# Designing a minibinder for an N-acyl homoserine lactone hydrolase

The surface covered by this binder ran from an exposed loop, across neighboring strands, and along a helix with charged side chains beside a hydrophobic patch. It belonged to an N-acyl homoserine lactone hydrolase from Actinomycetes, and the binder was a 69-residue miniprotein. All structures and binding outcomes described here were computed rather than measured.

Target sequence: MLDLGVCGCTASTVAPRSGGSRLRLPVSAYLVRLADGAHLLVDTGMHRGHVYDADLAWRGTDSEGDLRGVMTPADTLTHRLGELGLTPADVGYVVNTHLHFDHAGDNDLFPHARCFVQRALVDFARDNPDYPARFWDLPQLAYELLDGPAEVAPGVRVLPTPGHTPGHQSVVVQLPQTGTVILAGDAVHVASSFERDDWTAHHDPVAARRSAYSLRELADATGGLLIYGHDRSRPQSLRLAPHDSYR

Starting binder: SKEMKAMYDLLAGGGNSIKFLIAMARIFIRNLHDYLEEIPDDPELYAEAEEYIEIFKEMLPEWEAEEAQ

The predicted pose of the binder on its target:
Amino acid sequence: MLDLGVCGCTASTVAPRSGGSRLRLPVSAYLVRLADGAHLLVDTGMHRGHVYDADLAWRGTDSEGDLRGVMTPADTLTHRLGELGLTPADVGYVVNTHLHFDHAGDNDLFPHARCFVQRALVDFARDNPDYPARFWDLPQLAYELLDGPAEVAPGVRVLPTPGHTPGHQSVVVQLPQTGTVILAGDAVHVASSFERDDWTAHHDPVAARRSAYSLRELADATGGLLIYGHDRSRPQSLRLAPHDSYR
Amino acid sequence: SKEMKAMYDLLAGGGNSIKFLIAMARIFIRNLHDYLEEIPDDPELYAEAEEYIEIFKEMLPEWEAEEAQ
Repeated sequence: MLDLGVCGCTASTVAPRSGGSRLRLPVSAYLVRLADGAHLLVDTGMHRGHVYDADLAWRGTDSEGDLRGVMTPADTLTHRLGELGLTPADVGYVVNTHLHFDHAGDNDLFPHARCFVQRALVDFARDNPDYPARFWDLPQLAYELLDGPAEVAPGVRVLPTPGHTPGHQSVVVQLPQTGTVILAGDAVHVASSFERDDWTAHHDPVAARRSAYSLRELADATGGLLIYGHDRSRPQSLRLAPHDSYR
Repeated sequence: SKEMKAMYDLLAGGGNSIKFLIAMARIFIRNLHDYLEEIPDDPELYAEAEEYIEIFKEMLPEWEAEEAQ
């Protein structure tokens, strides 16, 4: 897991009726080394310009000052890849769970990669101010549009998990020692989402609840590790690159 | 639909653990049943969803028998 900084937001953004206090949500991407030595990246975090301007994504919008991207120079995707001896050129595959600013913000580093996204998400995100086009809808980026579940690389699968947004997808990775790893993305923001059982922060709460419990059922049935979009502490502290990994 | 076909192709394509296949088939059958309750006025889509439910129900016993070994 790559630590790409934090998203500042109001607590009710991820936990309905939790008031106006401020939260700092960890922003992550996931680097998978494939059996053939190729690299696959799940999400790209926030645009690297947030190092210099926490309001980069939302300046001039109704979300300015509320949604903020907080990054140090160490939190850039290029820096985190560099700690592993890699550059963006070494990444052959990208999977976007969805196209929000904190998941697709650095997509422009990977014009050479095969980038997988659900067609339903692209159709919803087009001309939608919740998905600032300058981060993902660029002429040098060519997306491979998916229409449902797929194996995008050996041992790496995407599953549609709509609800947070139309066309959201989660990623299932098979690892030789760890077994099944499920990267929920924003299908489940935090572990306490299951305890609260209130999905009204999502675009479609009924679909979000169905998606979230489907992922938990898959994790339980496979003995898999379920990783939440913005929570690194449950069921235990997650392993961060460059000094730790799952095998 | 394209999504139903994509799920079939994923599960039929091999390279999946038996536990994954069983879990995904059960989840997808339930999600198709929920989907059918949401689309009462599309008889072609209704018939297609019922067909895929039966296909996955027929695949499950073989996988469940393999897991029990």

In the starting model, the binder's first helix lay along the target's D147, G148 and P149. A connecting loop hydrogen-bonded to R157, and the second helix covered L159 and L218 and formed salt bridges with E217 and R210. Throughout, residues numbered above 100 belong to the target and the rest to the binder.

Each trial was compared with the reference, meaning the best design so far, beginning with the starting binder.

## The two helices and their footing

Trial 1 combined A6I and D34Y, and predicted binding was sharply reduced. In the first helix, A6 had nestled against G148 and P149, whereas isoleucine only grazed E151. In the second, tyrosine rested against R210 but gave up the aspartate's salt bridge. The binder moved, and its K2 and E3 lost their hold on D147. Crowding at position 6 was a plausible cause, although this trial could not separate the edits.

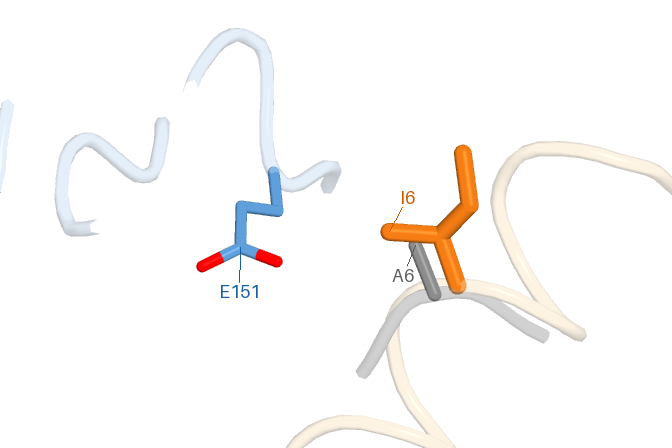
A6I near target E151, with the old binder laid onto the new pose; in the close-ups, the old side chain is gray, the new one orange and target residues blue. The close-ups each come from a single predicted structure, whose polar contacts are dashed; the text follows the consensus of the predictions, so the two can differ.

With I27V, trial 2 was expected to be a weaker binder. From the second helix, isoleucine had spanned S214, E217 and L218, while valine, one carbon smaller, reached only S214. The lost coverage of the target helix probably accounted for the decline.

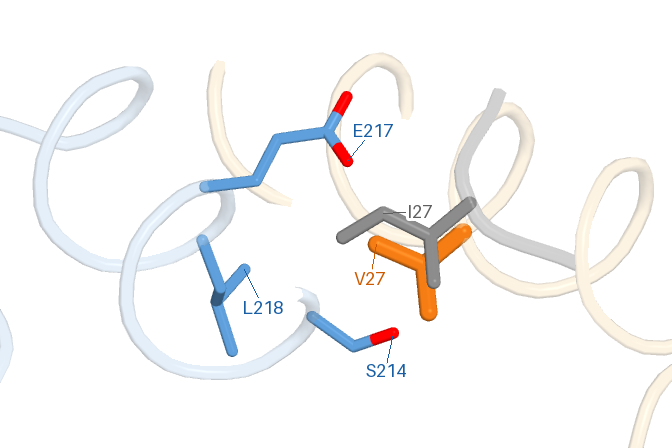
I27V with target S214, E217 and L218.

Trial 3 paired K2Y with A23I and reduced predicted binding. Tyrosine kept the first helix's contact with D147 and removed a positive charge near R119. In the second helix, A23 had only brushed L218 and A221, and isoleucine now pressed against both, as well as E217. However, the binder's I27 lost E217 and L218, so the new contacts may simply have displaced a neighbor's. Neither edit could be blamed individually.

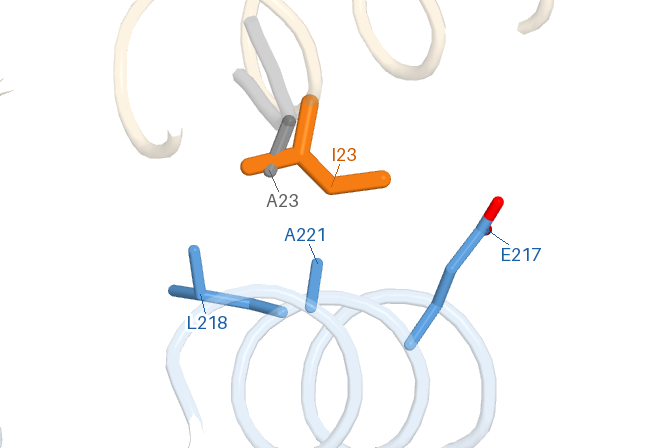
A23I with target E217, L218 and A221.

E3I, in trial 4, gave a much weaker predicted binder. The glutamate had touched G148 and made a backbone-to-backbone hydrogen bond with D147. Isoleucine lay against D147, G148 and P149 without that bond, and the binder settled differently, with A6 leaving G148 and M7 leaving P149. A side chain that branches right beside the backbone may have been awkward so near the target loop.

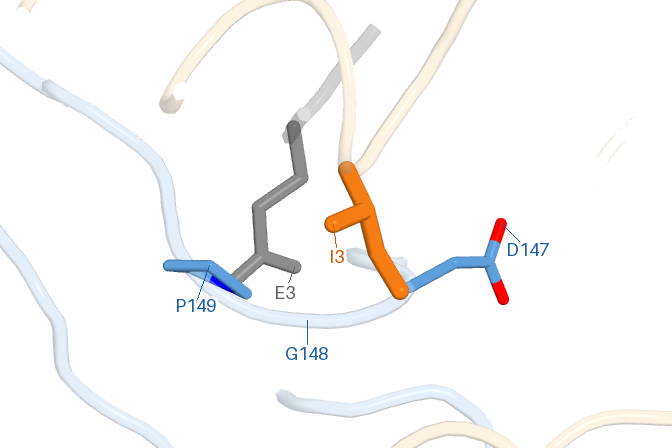
E3I with target D147, G148 and P149, with the old binder laid onto the new pose.

Predicted binding also fell steeply in trial 5, with A6P. Proline retained P149 but lost G148, and the hydrogen bond between E3 and D147 disappeared. Proline lacks the backbone amide hydrogen that a helix relies on, so it probably distorted this closely fitted stretch.

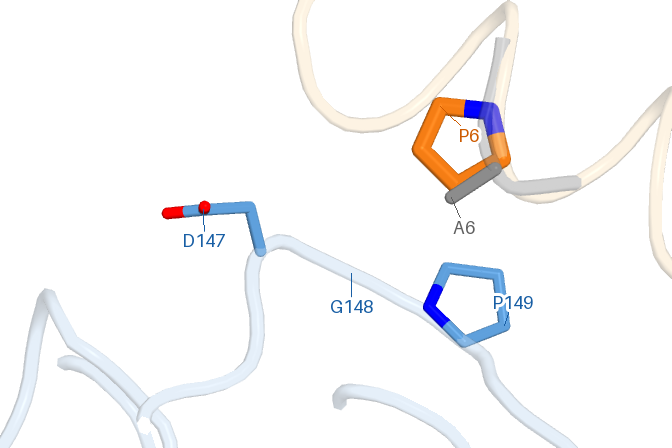
A6P with target D147, G148 and P149.

## The target loop and the strands beside it

Trial 6 joined E3I to L10W, and predicted binding was reduced. Isoleucine touched only D147, again without the backbone bond. Further along the first helix, L10 had contacted A150, E151 and R157, while tryptophan spread across P149, A150, R157 and L159. The binder's A6 lifted off the target loop. Because the decline was milder than with E3I alone, the broad ring may have partly compensated.

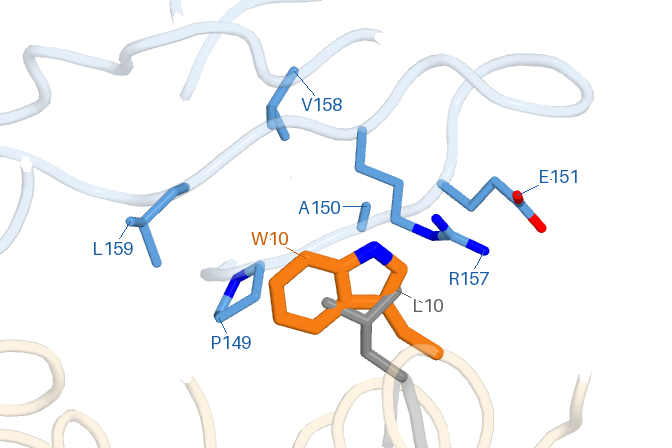
L10W with target P149, A150, E151, R157, V158 and L159.

In trial 7, F20Y left predicted binding essentially unchanged. Both rings lay against R157 and L218 from the second helix, and the added hydroxyl found no hydrogen bond with the target. Small gains and losses elsewhere apparently balanced out.

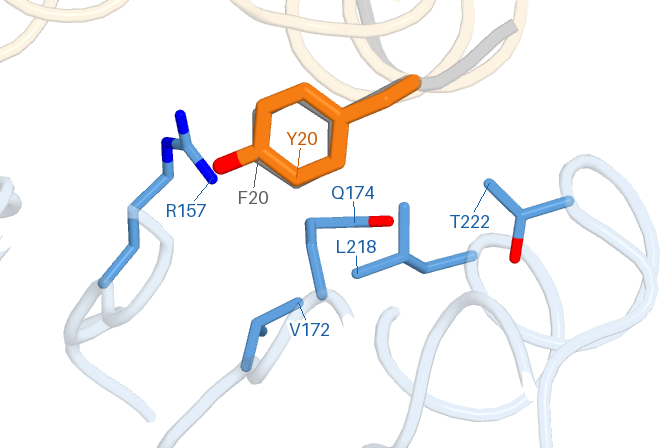
F20Y with target R157, V172, Q174, L218 and T222.

## Side chains facing E217 and G148

R30E was the edit in trial 8, and the design was expected to be a far weaker binder. The arginine, in the second helix, had formed a salt bridge with E217. With glutamate there, the binder could not be placed reliably, so there were no new contacts to interpret. Replacing an attractive charge pair with two acids was the likely problem.

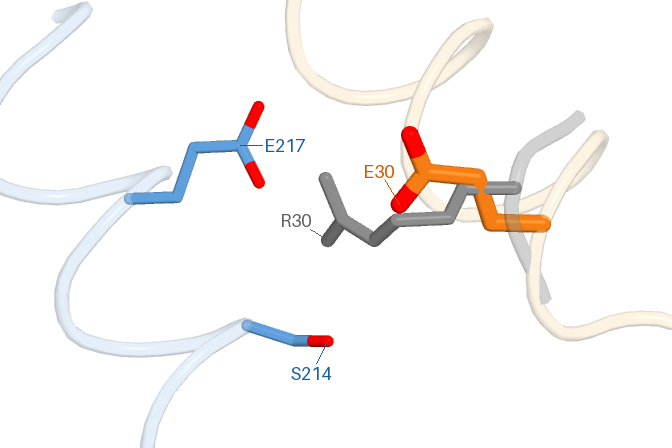
R30E with target S214 and E217.

Trial 9 introduced E3M, which improved predicted binding. Methionine kept the contact with G148 and reached P160, although the backbone bond to D147 was lost. Elsewhere, the binder's F28 met P149. Since both methionine and isoleucine gave up that bond, their opposite outcomes suggested that shape mattered: a flexible, unbranched chain could lie along the loop more easily. This design became the reference.

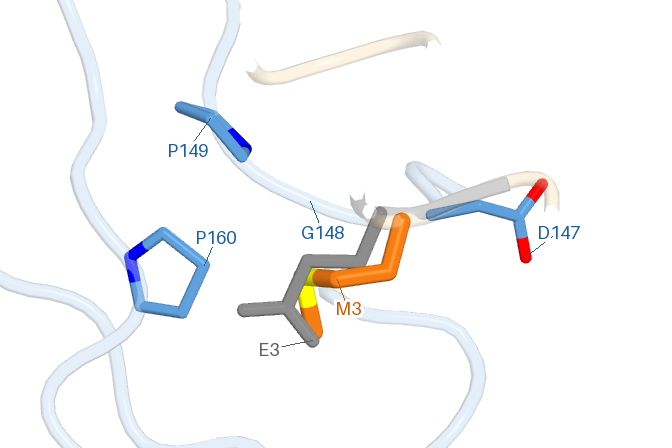
E3M with target D147, G148, P149 and P160.

## Around R157

L10G greatly reduced predicted binding in trial 10. In the reference, leucine lay against P149 and R157. Glycine made a backbone hydrogen bond to R157 but had no side chain to cover that surface. The binder repositioned, with M7 moving toward A150 and R157 and K2 leaving D147. An emptied space and a more flexible helix probably outweighed the new bond.

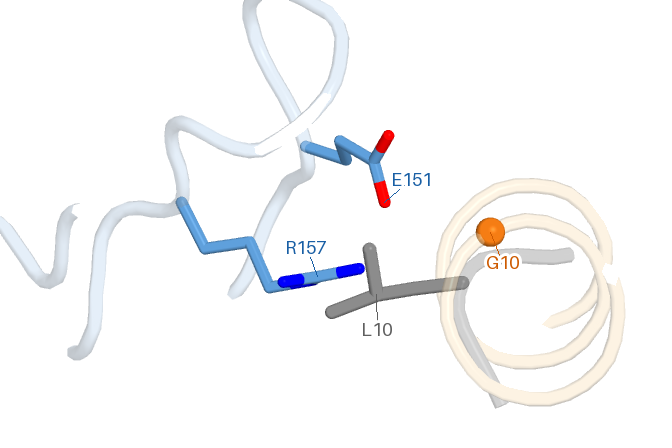
L10G with target E151 and R157, with the old binder laid onto the new pose.

Trial 11, carrying N16M in the connecting loop, was expected to be a stronger binder. Asparagine had both touched R157 and hydrogen-bonded to it. Methionine kept only the close contact, but the binder's G14 gained a backbone hydrogen bond to R157, and F20 traded R157 for T222. Arginine has a long hydrocarbon stem, which may have suited methionine while the loop backbone served the charged tip. The reference now held E3M and N16M.

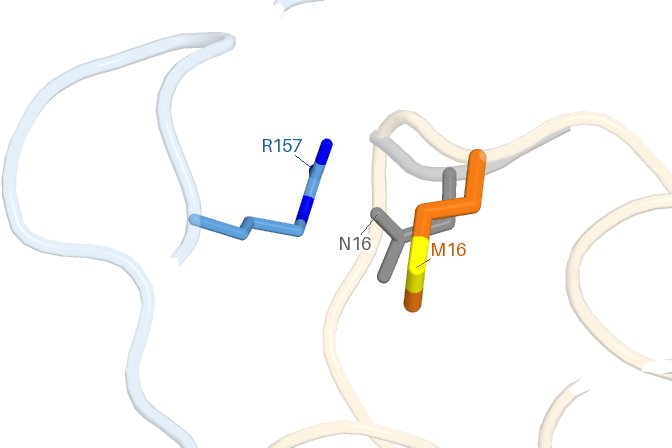
N16M with target R157.

In trial 12, G14I reduced predicted binding by a wide margin. The glycine had supplied that new backbone bond to R157, and with isoleucine the model gave no trustworthy binding arrangement. Glycine can adopt backbone angles that branched residues resist, so the loop may have lost the shape it needed.

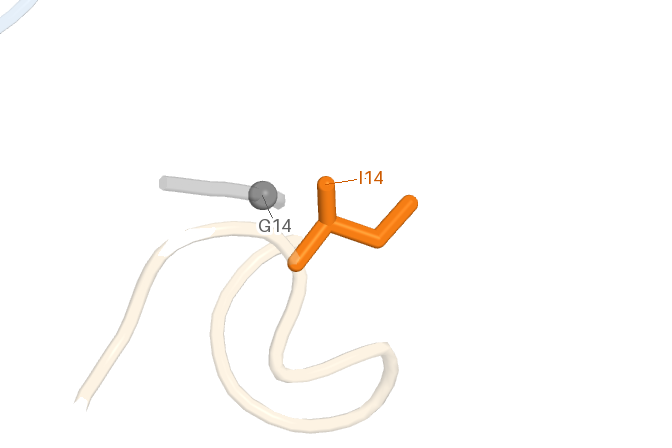
G14I, with no target residue near enough to be drawn.

## R210 and the middle of the interface

Predicted binding was about the same after E38R in trial 13. Well along the second helix, glutamate had formed a salt bridge with R210, and arginine formed one with D204 instead. Unlike the reversal at position 30, this one found an alternative partner, which probably explained the tolerance. The edit was not kept.

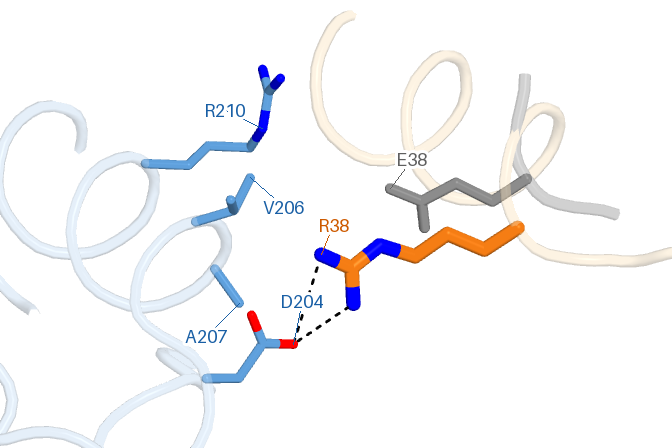
E38R with target D204, V206, A207 and R210.

Trial 14 combined L10F with D34Y, and predicted binding was improved. Phenylalanine preserved leucine's contacts with P149, A150 and R157 and extended to L159, much as tryptophan had. Tyrosine stayed against R210 but surrendered the salt bridge. Fuller hydrophobic coverage at position 10 was an appealing explanation, though this comparison alone could not assign the credit. Both edits entered the reference.

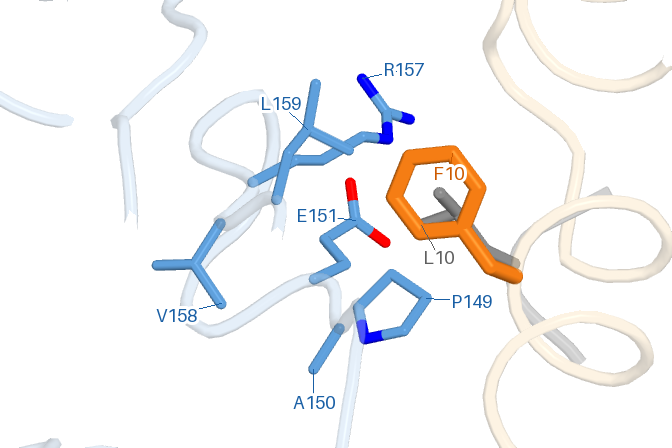
L10F with target P149, A150, E151, R157, V158 and L159.

A23V made no appreciable difference to predicted binding in trial 15. Where alanine had skimmed L218 and A221, valine made firm contact with them and with E217. Meanwhile, I27 lost E217. As with A23I, a larger residue here seemed to take over surface its neighbor already covered, and alanine was retained.

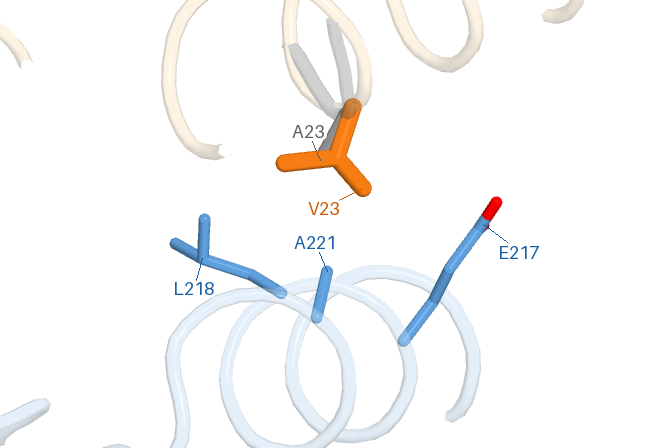
A23V with target E217, L218 and A221.

Trial 16 made the edit F28Y, and predicted binding held steady. Either ring reached from the second helix to P149, in keeping with the tendency of aromatic faces to sit against proline. The hydroxyl added no contact, and phenylalanine stayed.

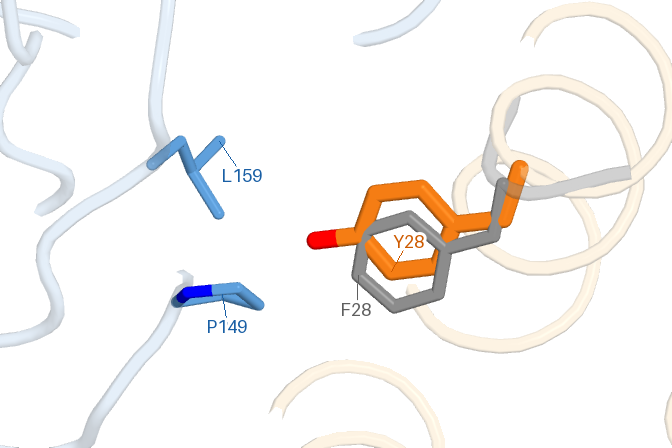
F28Y with target P149 and L159.

Together, F28V and Y34Q made trial 17 a weaker predicted binder. Valine lost the ring's contact with P149 and had no consistent target partner. Glutamine replaced tyrosine's contact with R210 by a hydrogen bond, and G14 lost its bond to R157. Uncovering P149 may have been costly, but neither edit was tried alone.

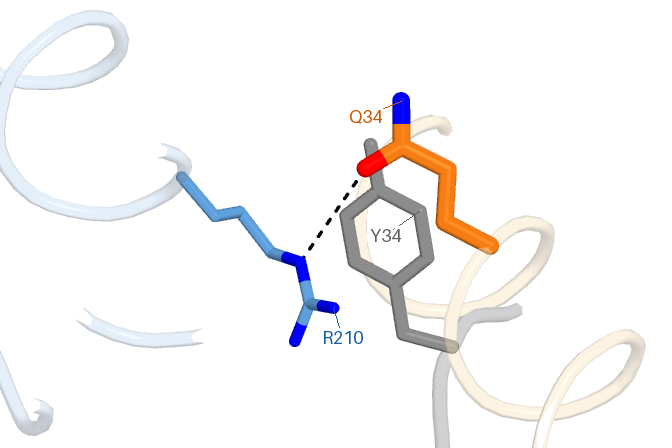
Y34Q with target R210.

Trial 18 restored the original aspartate through Y34D, leaving predicted binding virtually unchanged. Aspartate touched R210, as tyrosine had, and recovered the salt bridge. The near tie indicated that L10F had supplied the gain in trial 14. It also pointed toward A6I as the trouble in trial 1, although that was a different background. The reference kept Y34.

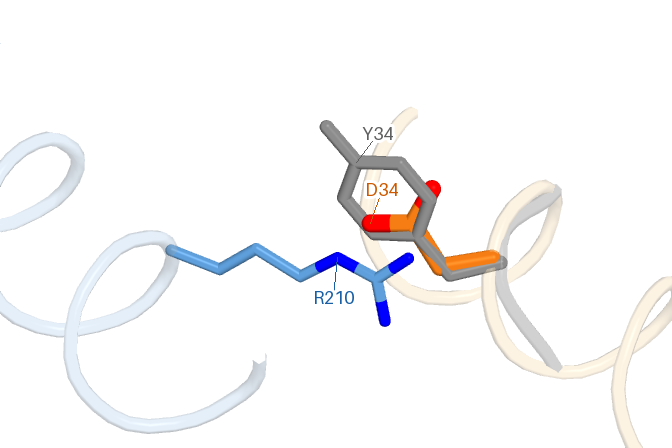
Y34D with target R210.

## The whole interface

The best design was the one from trial 14, carrying E3M, L10F, N16M and D34Y. It was expected to be a much stronger binder than the starting design, and its interface was modelled with confidence.

Final binder: SKMMKAMYDFLAGGGMSIKFLIAMARIFIRNLHYYLEEIPDDPELYAEAEEYIEIFKEMLPEWEAEEAQ

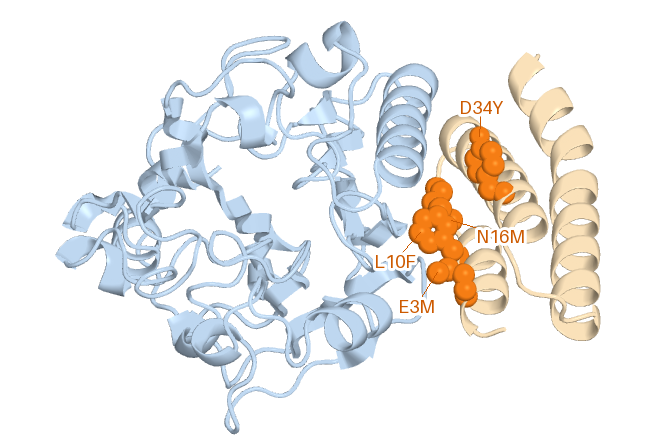
The whole final complex, with the target in pale blue, the binder in pale orange and side chains that differ from the start as orange spheres.

## What this target wants

The predictions favored a hydrophobic center built around an aromatic residue at binder position 10, with phenylalanine spanning P149, A150, R157 and L159. Position 20 accepted phenylalanine or tyrosine, as did position 28 against P149. Position 27 did better with isoleucine than with the shorter valine. M7 and M24 also covered this surface but were never varied.

Along the target loop, the models preferred a small, helix-friendly alanine at position 6 and a flexible methionine at position 3. The latter had no firm target contact in the final model, so its advantage was not fully explained. Around R157, they favored glycine at position 14, with backbone hydrogen bonds from G14 and G15 and methionine alongside at position 16.

The most sensitive charge tested was R30, opposite E217. The region near R210 was more forgiving, accepting aspartate or tyrosine at position 34 and glutamate or arginine at position 38. Extra bulk at position 23 brought no predicted benefit.

The edits to avoid, according to these predictions, were an acid at position 30, glycine at 10, isoleucine at 3 or 14, and proline, or probably a bulky branched residue, at 6.